# Side-chain swaps in a minibinder against a Tox-ART-HYD1 domain

The surface covered by the binder consisted of a helical stretch and several neighbouring loops, with aromatic, aliphatic and charged side chains set close together. It belonged to a Tox-ART-HYD1 domain-containing protein from Pectinidae, the scallops. The binder was a helical protein of 88 residues. Every structure and binding effect described here was computed, and none was measured.

Target sequence: MADNKEETIRVYHHTNKEGAEGILQSGYIAPSTDTTTDARYGPGAYMTSYGPEKSQDEIARNNYDGYQDTLANQMVKAGKTDAIIAIDIPKSQVTKADSDRDIYVAEGNVTLADKNPSVYVRDKSGKANVYKPKK

Starting binder sequence: SAEDAARVRPIARVLHHMAELISMASALKDKQEMLALLRQVEADIERLLRRSPENRAELEKLMAENRRLQAELERKIEESKREEARNQ

Folding the sequences together gives this model.
């Protein structure tokens, strides 16, 4: 009980800028509701240990692999790596989804407030900059 | 085989992402690249249908979705070509 403060892992949710704004306003990352995803991993909030230090192409090749990077390239063009929500999530709340890729899946909503959140937005050169509130 | 079953699951995920990309794409070149990708996915589904009859029902559902997306994308490509011709 006293040592039940769980070990955490720093994970990153990559999304477009509008998605990041929605997450910040709601205070949680909602799971995907797509029923055509991999049945083994199913619906969930998808994250990676790949953070702002990785290029958008590296992240997309991890998140949207296959077909000689064609899907990954299109996802970058669509803005799916433009914003990053970083959290410290308890290891018991995520499952490593794929042995070949750095993908973690959490069931249900992933709340931000108790997970030391940080936000990054990529500029036009692809550099991830810490999002700073107006004040 | 177990390896063939493991390859079926990513196809569903790829098609989900493709549906979103198609709804967002504006450039003709990007739509054409997406169509080429869907044709590669189609070839993979055809190969798996031959090698993995135990996954036939799921693979046929994925093939139907793939073809639906190709038809949607072909319409969008044709619309883009007409717009480009009109603007010359």
């Amino acid at each position: 009980m006293a040592d039940n403060k769980e070990e955490t892992i720093r994970v990153y949710h990559h999304t477009n800028k509008e998605g990041a704004e929605g997450i910040l306003q709601s205070g949680y990352i909602a799971p995907s509701t797509d029923t055509t995803t991999d049945a083994r991993y199913g619906p969930g909030a998808y994250m990676t240990s790949y953070g702002p230090e990785k290029s958008q192409d590296e992240i997309a090749r991890n998140n949207y692999d296959g077909y000689q990077d064609t899907l990954a390239n299109q996802m970058v063009k669509a803005g799916k790596t433009d914003a990053i929500i970083a959290i410290d999530i308890p290891k018991s709340q995520v499952t490593k989804a794929d042995s070949d890729r750095d993908i973690y899946v959490a069931e249900g909503n992933v709340t931000l407030a108790d997970k030391n959140p940080s936000v990054y937005v990529r500029d036009k050169s692809g550099k991830a900059n810490v999002y700073k509130p107006k004040k | 085989s177990a390896e063939d079953a493991a390859r079926v699951r990513p196809i569903a995920r790829v098609l989900h992402h493709m549906a979103e990309l198609i709804s967002m794409a504006s450039a003709l070149k990007d739509k054409q690249e997406m169509l080429a990708l869907l044709r590669q996915v189609e070839a993979d589904i055809e190969r798996l249908l031959r090698r993995s009859p135990e996954n036939r029902a799921e693979l046929e559902k994925l093939m139907a979705e793939n073809r639906r997306l190709q038809a949607e994308l072909e319409r969008k490509i044709e619309e883009s070509k007409r717009e480009e011709a009109r603007n010359q």

Each design carried a single swap and was compared with its parent, the best design up to that point.

## 1. M18A

Met18, on the binder's first helix, only grazed the target's Leu71. Variant M18A behaved as an improved binder in the prediction and became the parent. Alanine grazed the same leucine, while binder Arg13 gained a salt bridge to target Asp65 and binder Asp30 a hydrogen bond to target Gln74. Removing bulk may have let the helices settle into better polar contacts.

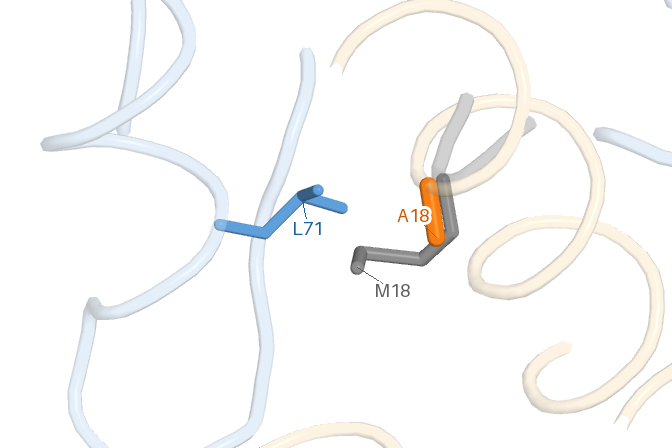
M18A beside target Leu71, with the old side chain in gray, the new one in orange and target residues in blue. Each close-up shows one of several predicted models, with close polar atoms joined by dashes; some don't hold up in repeat predictions, and the text doesn't count them.

## 2. R9A

Binder Arg9, early in the first helix, lay near the like charge of target Arg40. R9A was predicted to preserve affinity, and the parent was kept. Alanine packed against Arg40 without the repulsion, but any relief was apparently too small to matter.

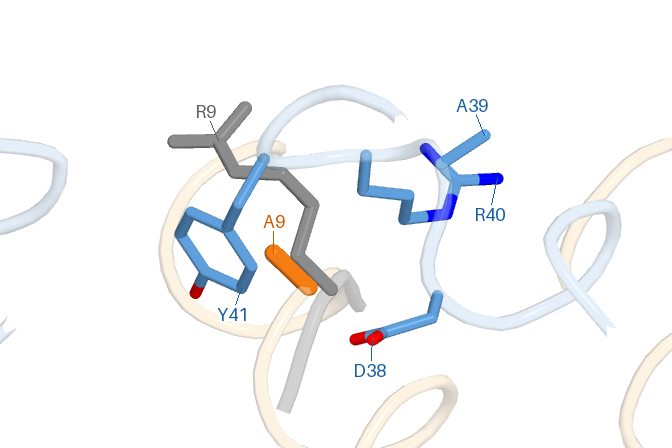
R9A with target Asp38, Ala39, Arg40 and Tyr41.

## 3. H16G

His16, in the binder's first helix, rested against Asp34 in a target loop. The H16G variant was modelled as neither stronger nor weaker than the parent and was not retained. Glycine gave up that contact and merely brushed target Thr37, suggesting that the histidine had contributed little.

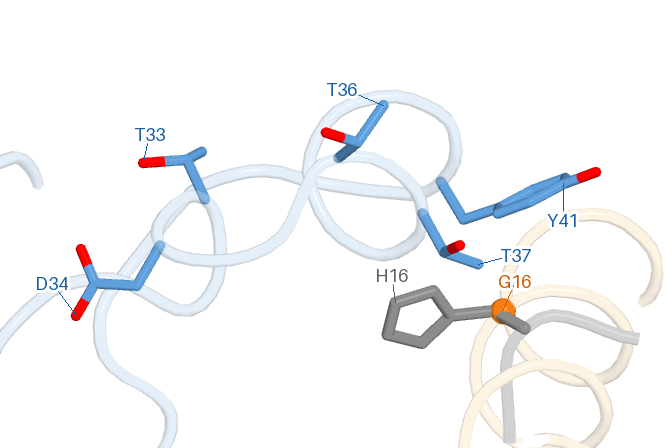
H16G with target Thr33, Asp34, Thr36, Thr37 and Tyr41.

## 4. M34R

Met34, on the binder's second helix, packed against the target's helical Gln74. Predicted binding was greatly diminished by M34R, which was discarded. The variant could not be placed on the target with confidence, so its contacts were unknown. A charged group may have been hard to accommodate where a nonpolar chain had fitted.

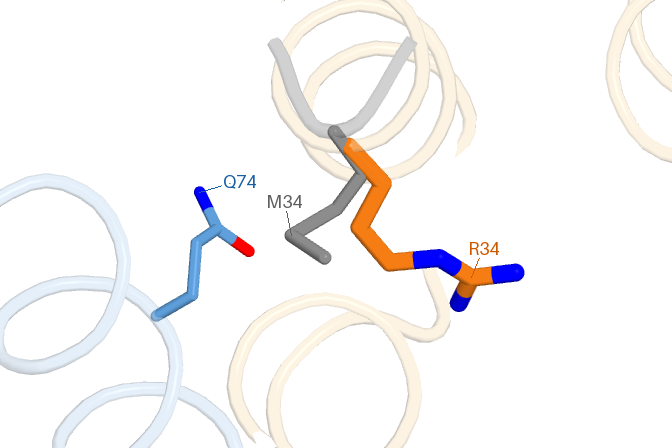
M34R, overlaid on the parent's pose, beside target Gln74.

## 5. V14Y

Val14, on the binder's first helix, sat against target Tyr67 and Leu71. V14Y was computed to be highly unfavorable for binding and was dropped. Tyrosine kept both partners, reached target Thr70 and Gln74, and hydrogen-bonded to the latter, but the binder shifted. Its Pro10 and Ile11 met Tyr67, while its His16 left target Asp34 and its Asp30 left Gln74. The ring probably needed more room than the original pose allowed.

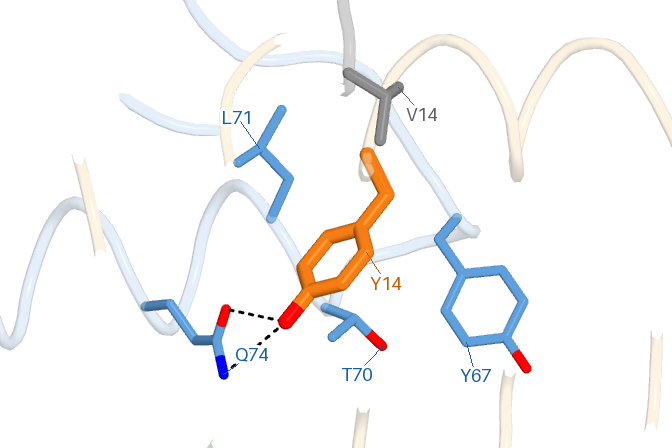
V14Y with target Tyr67, Thr70, Leu71 and Gln74.

## 6. Q40E

Gln40, on the binder's second helix, lay against target Tyr67. The binder bearing Q40E was predicted to engage the target about as tightly as the parent, which stayed in place. Glutamate, nearly identical in shape, kept the contact, so charge seemed to matter little here.

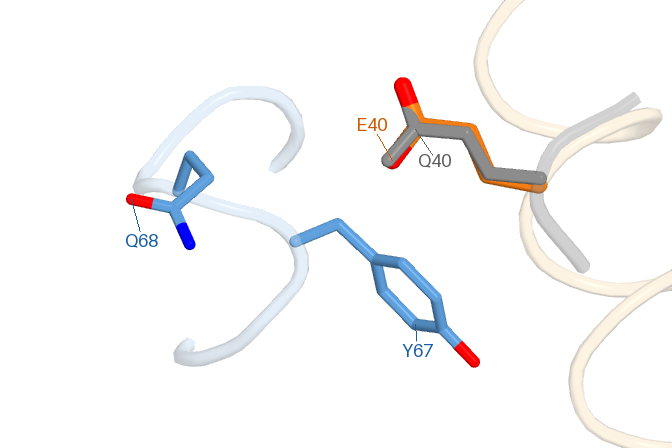
Q40E with target Tyr67 and Gln68.

## 7. L21F

Leu21, late in the binder's first helix, packed against target Gln74 and Met75. Variant L21F behaved as a severely compromised binder in the model and was set aside. Phenylalanine held Gln74 but lost Met75. A flat, rigid ring probably followed this helical surface less well than branched leucine did.

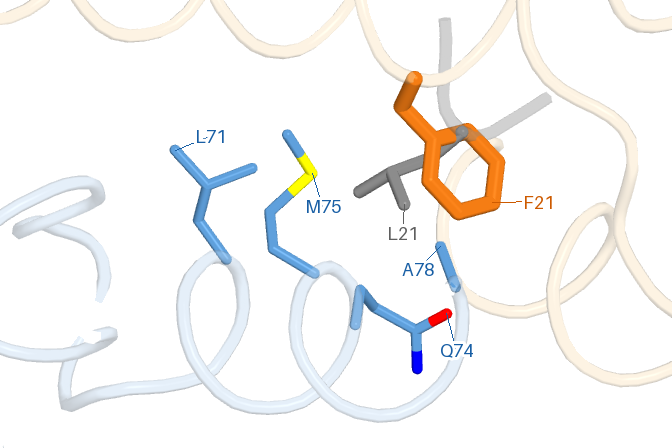
L21F with target Leu71, Gln74, Met75 and Ala78.

## 8. P10K

Pro10, in the binder's first helix, had no consistent contact with the target. P10K was predicted to enhance affinity, and this design, which also carried M18A, became the parent. Lysine packed against target Asp65 and formed a salt bridge with it. The charge pairing plausibly helped, as might the removal of proline, which interrupts a helix's backbone hydrogen bonding.

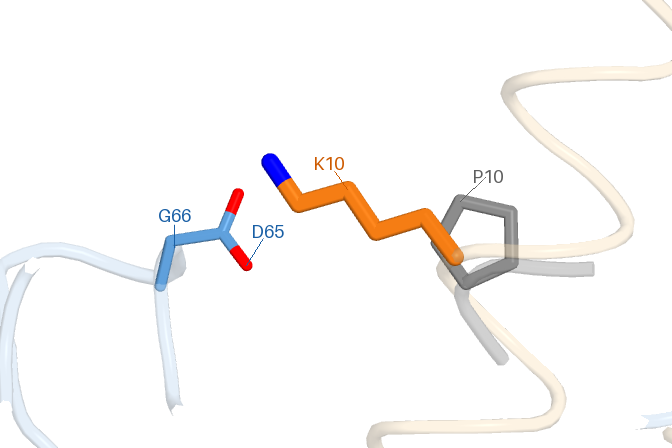
P10K with target Asp65 and Gly66.

## 9. D44H

Asp44, on the binder's second helix, touched target Tyr67 and hydrogen-bonded to it. The D44H variant was computed to be neither the stronger nor the weaker binder, and the parent stood. Histidine kept the packing without the hydrogen bond, and binder Val14 and Leu37 lost touch with Tyr67. Binder Lys10 exchanged its salt bridge for packing against target Gly66 and Tyr67 and a hydrogen bond to the Gly66 backbone. These gains and losses may have cancelled.

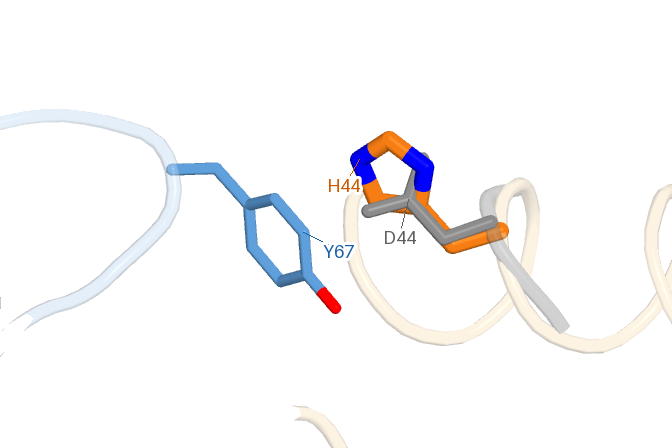
D44H beside target Tyr67.

## 10. V14Y

Binder Val14, still against target Tyr67 and Leu71, was changed to tyrosine in the Lys10 parent. Predicted binding was sharply diminished, and the swap was rejected. The ring again spread to target Thr70 and Gln74, hydrogen-bonding to the glutamine as the pose moved. Binder Lys10 and Ile11 gained contacts around target Gly66 and Tyr67, but binder Arg13 left target Arg101 and binder Asp30 left Gln74. Crowding was the likely cause in both backgrounds.

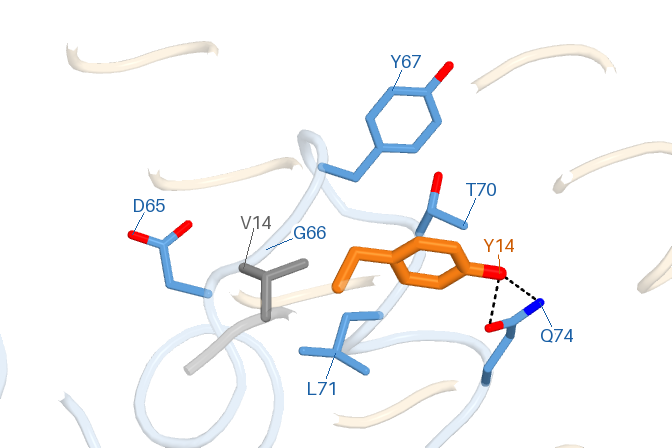
V14Y with target Asp65, Gly66, Tyr67, Thr70, Leu71 and Gln74.

## 11. R9A

In this parent, binder Arg9 packed against target Asp38 in a salt bridge while remaining near target Arg40. R9A was neutral for predicted binding and was not carried forward. Alanine scarcely reached Asp38. Losing an attraction and a repulsion together may have left the balance unchanged.

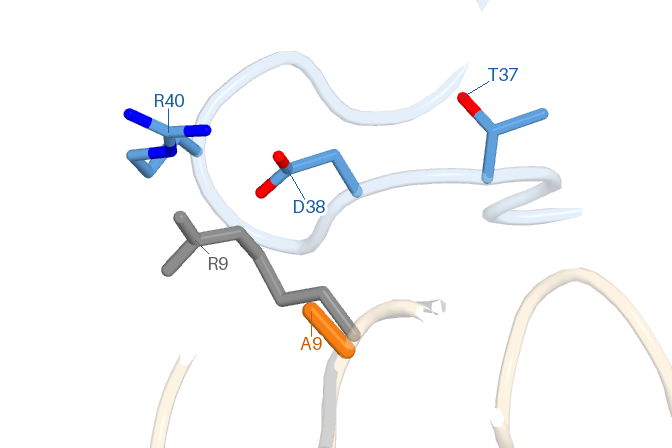
R9A with target Thr37, Asp38 and Arg40.

## 12. E58R

Glu58, on the binder's third helix, touched Thr37 in a target loop. With E58R, the binder was expected to hold the target about as tightly as the parent, which was kept. Arginine found no lasting partner, although binder Arg9 came to rest against target Arg40. The threonine contact appeared to be dispensable.

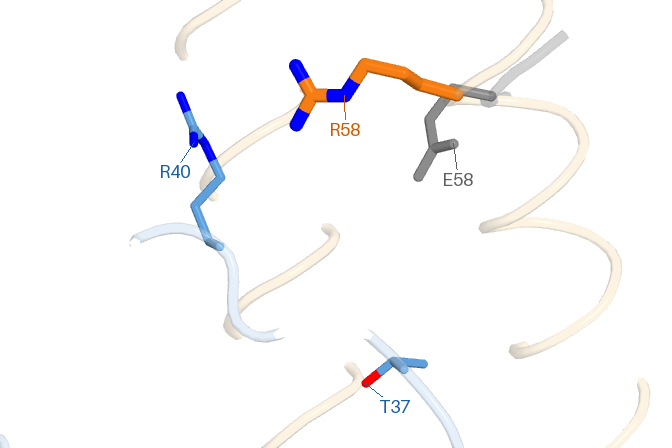
E58R with target Thr37 and Arg40.

## 13. H17V

His17, on the binder's first helix, nestled against target Tyr64, Leu71 and Met75. Variant H17V behaved as a compromised binder in the calculation and was dropped. Valine touched the same residues, so the contacts alone did not explain the loss. Its smaller side chain may have filled the site less completely.

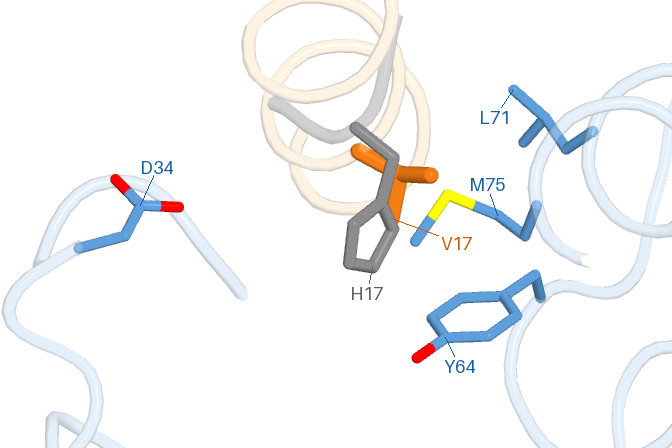
H17V with target Asp34, Tyr64, Leu71 and Met75.

## 14. H17R

Binder His17, against the same patch of target Tyr64, Leu71 and Met75, was next replaced by arginine. H17R was predicted to lower affinity greatly and was discarded. Again the partners were unchanged and offered no explanation. A long, charged chain probably suited this largely nonpolar patch poorly, and together with the valine result this pointed to a preference for histidine's compact ring.

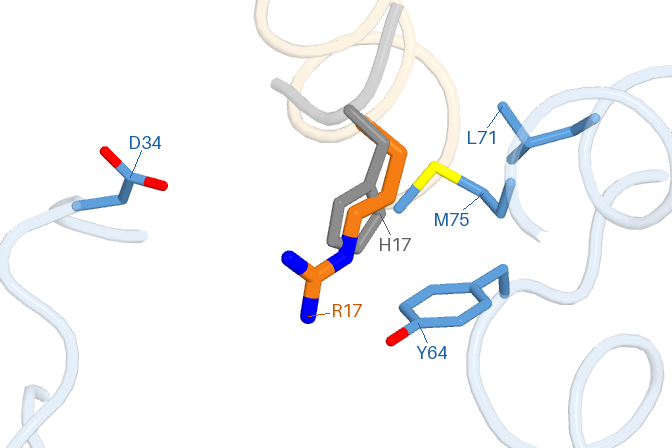
H17R with target Asp34, Tyr64, Leu71 and Met75.

## 15. L21F

Binder Leu21, which packed against target Gln74 and Met75, was changed to phenylalanine in the Lys10 parent. The variant was modelled as the weaker binder, by a smaller margin than in design 7, and was not retained. The ring again lost Met75. A new contact between binder Met34 and target Leu71 may have offset part of the cost.

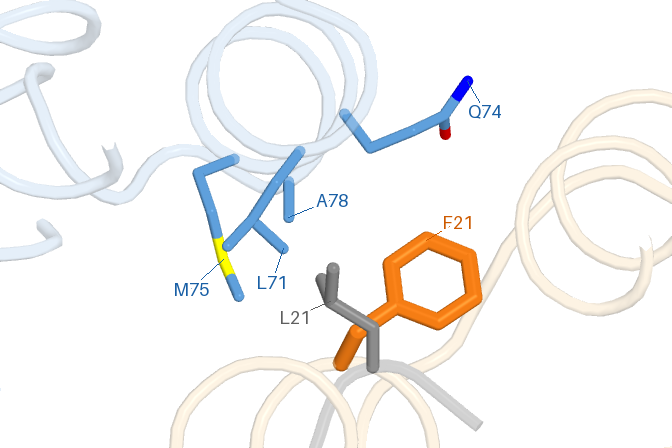
L21F with target Leu71, Gln74, Met75 and Ala78.

## 16. V14A

Binder Val14, in contact with target Tyr67 and Leu71, was shortened to alanine. Predicted binding was essentially unaffected, and the parent remained. Alanine kept only Tyr67, and binder Lys10 lost its hold on target Asp65, while binder Arg9 and Glu33 gained packing against target Arg40 and Thr70, respectively. The site seemed to tolerate a smaller side chain far more readily than a bulky one.

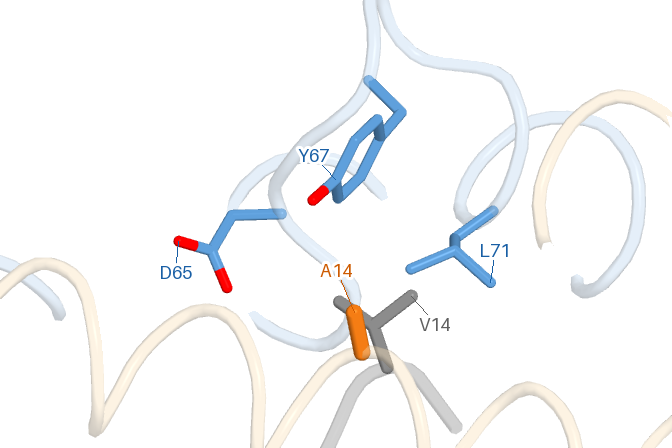
V14A with target Asp65, Tyr67 and Leu71.

## 17. H16G

Binder His16, still resting on target Asp34, was replaced by glycine in the Lys10 parent. H16G was computed to be neutral for binding and was not adopted. Glycine only skimmed target Thr36 and Thr37, supporting the inference that this side chain added little.

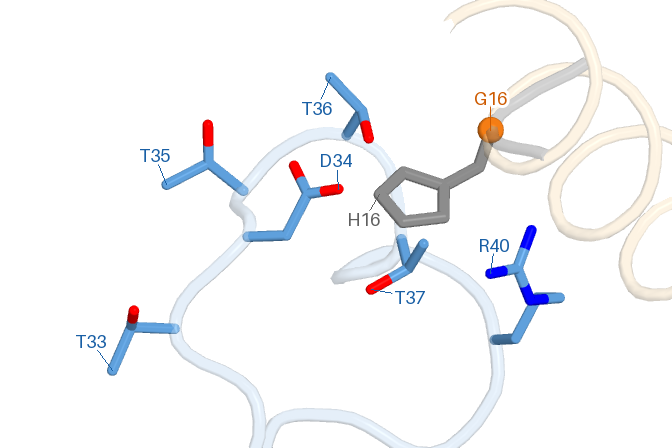
H16G with the target loop from Thr33 to Thr37, and Arg40.

## 18. L37W

Leu37, on the binder's second helix, packed against target Tyr67 and Leu71. The binder bearing L37W was predicted to engage the target far less tightly than the parent and was rejected. No reliable pose emerged from which to read new contacts. The indole was probably too large for the space that leucine had occupied.

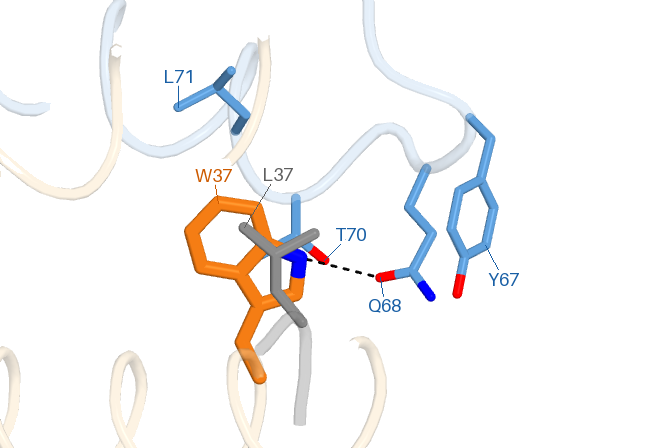
L37W with target Tyr67, Gln68, Thr70 and Leu71.

## 19. L21Y

Binder Leu21, against target Gln74 and Met75, was changed to tyrosine. Variant L21Y behaved as a poorer binder in the prediction, leaving the parent in place. Tyrosine kept both partners and added target Ala78, while binder His16 gained a hydrogen bond to target Ser32 and binder Met34 reached target Leu71. Loss of Met75 therefore could not explain every aromatic swap here, and a poor fit of the ring was the likelier common cause.

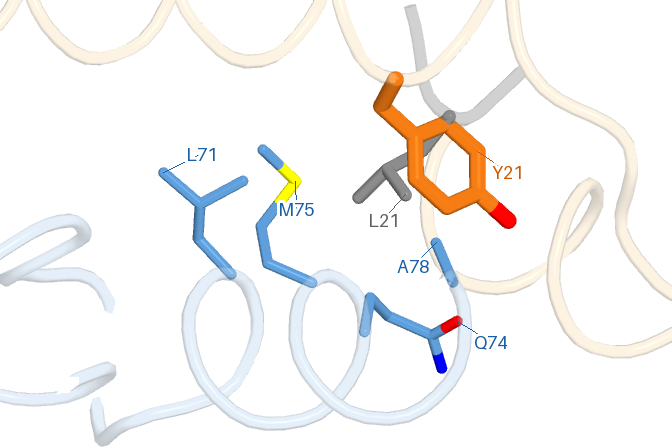
L21Y with target Leu71, Gln74, Met75 and Ala78.

## The final design and what the target favored

The best design overall was design 8, combining M18A and P10K. It was predicted to bind far better than the starting sequence, with a confidently modelled interface.

Final binder sequence: SAEDAARVRKIARVLHHAAELISMASALKDKQEMLALLRQVEADIERLLRRSPENRAELEKLMAENRRLQAELERKIEESKREEARNQ

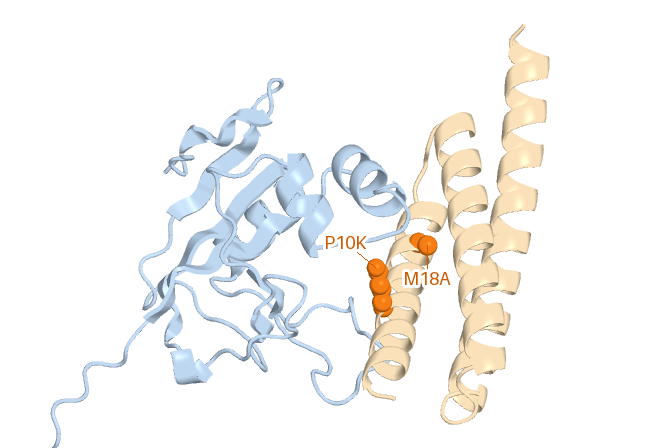
The final complex, with the target in pale blue, the binder in pale orange and the swapped side chains, Lys10 and Ala18, as orange spheres.

The predictions favored a close fit over target Tyr64, Tyr67, Leu71, Gln74 and Met75, carried by binder positions 14, 17, 21, 34 and 37. Position 14 suited a small nonpolar residue, valine or alanine. Position 17 preferred histidine to valine or arginine, and leucine at 21 and 37 and methionine at 34 outperformed the replacements tried. Just beside this core, alanine was favored over methionine at 18.

Around the core, the models favored lysine over proline at binder position 10, where it joined binder Arg13 in pairing with target Asp65, although some variants lost the lysine's salt bridge without a net cost. Binder Glu20, Asp30 and Glu33 made polar contacts with target Lys80, Lys77 and Gln74 but were never swapped. Binder positions 9, 16, 40, 44 and 58 tolerated the changes tested.

The predictions argued against bulky aromatic rings at binder positions 14, 21 and 37, and against arginine at 17 and 34. Against this surface, they favored side chains that fitted the available space over larger ones that reached more target residues.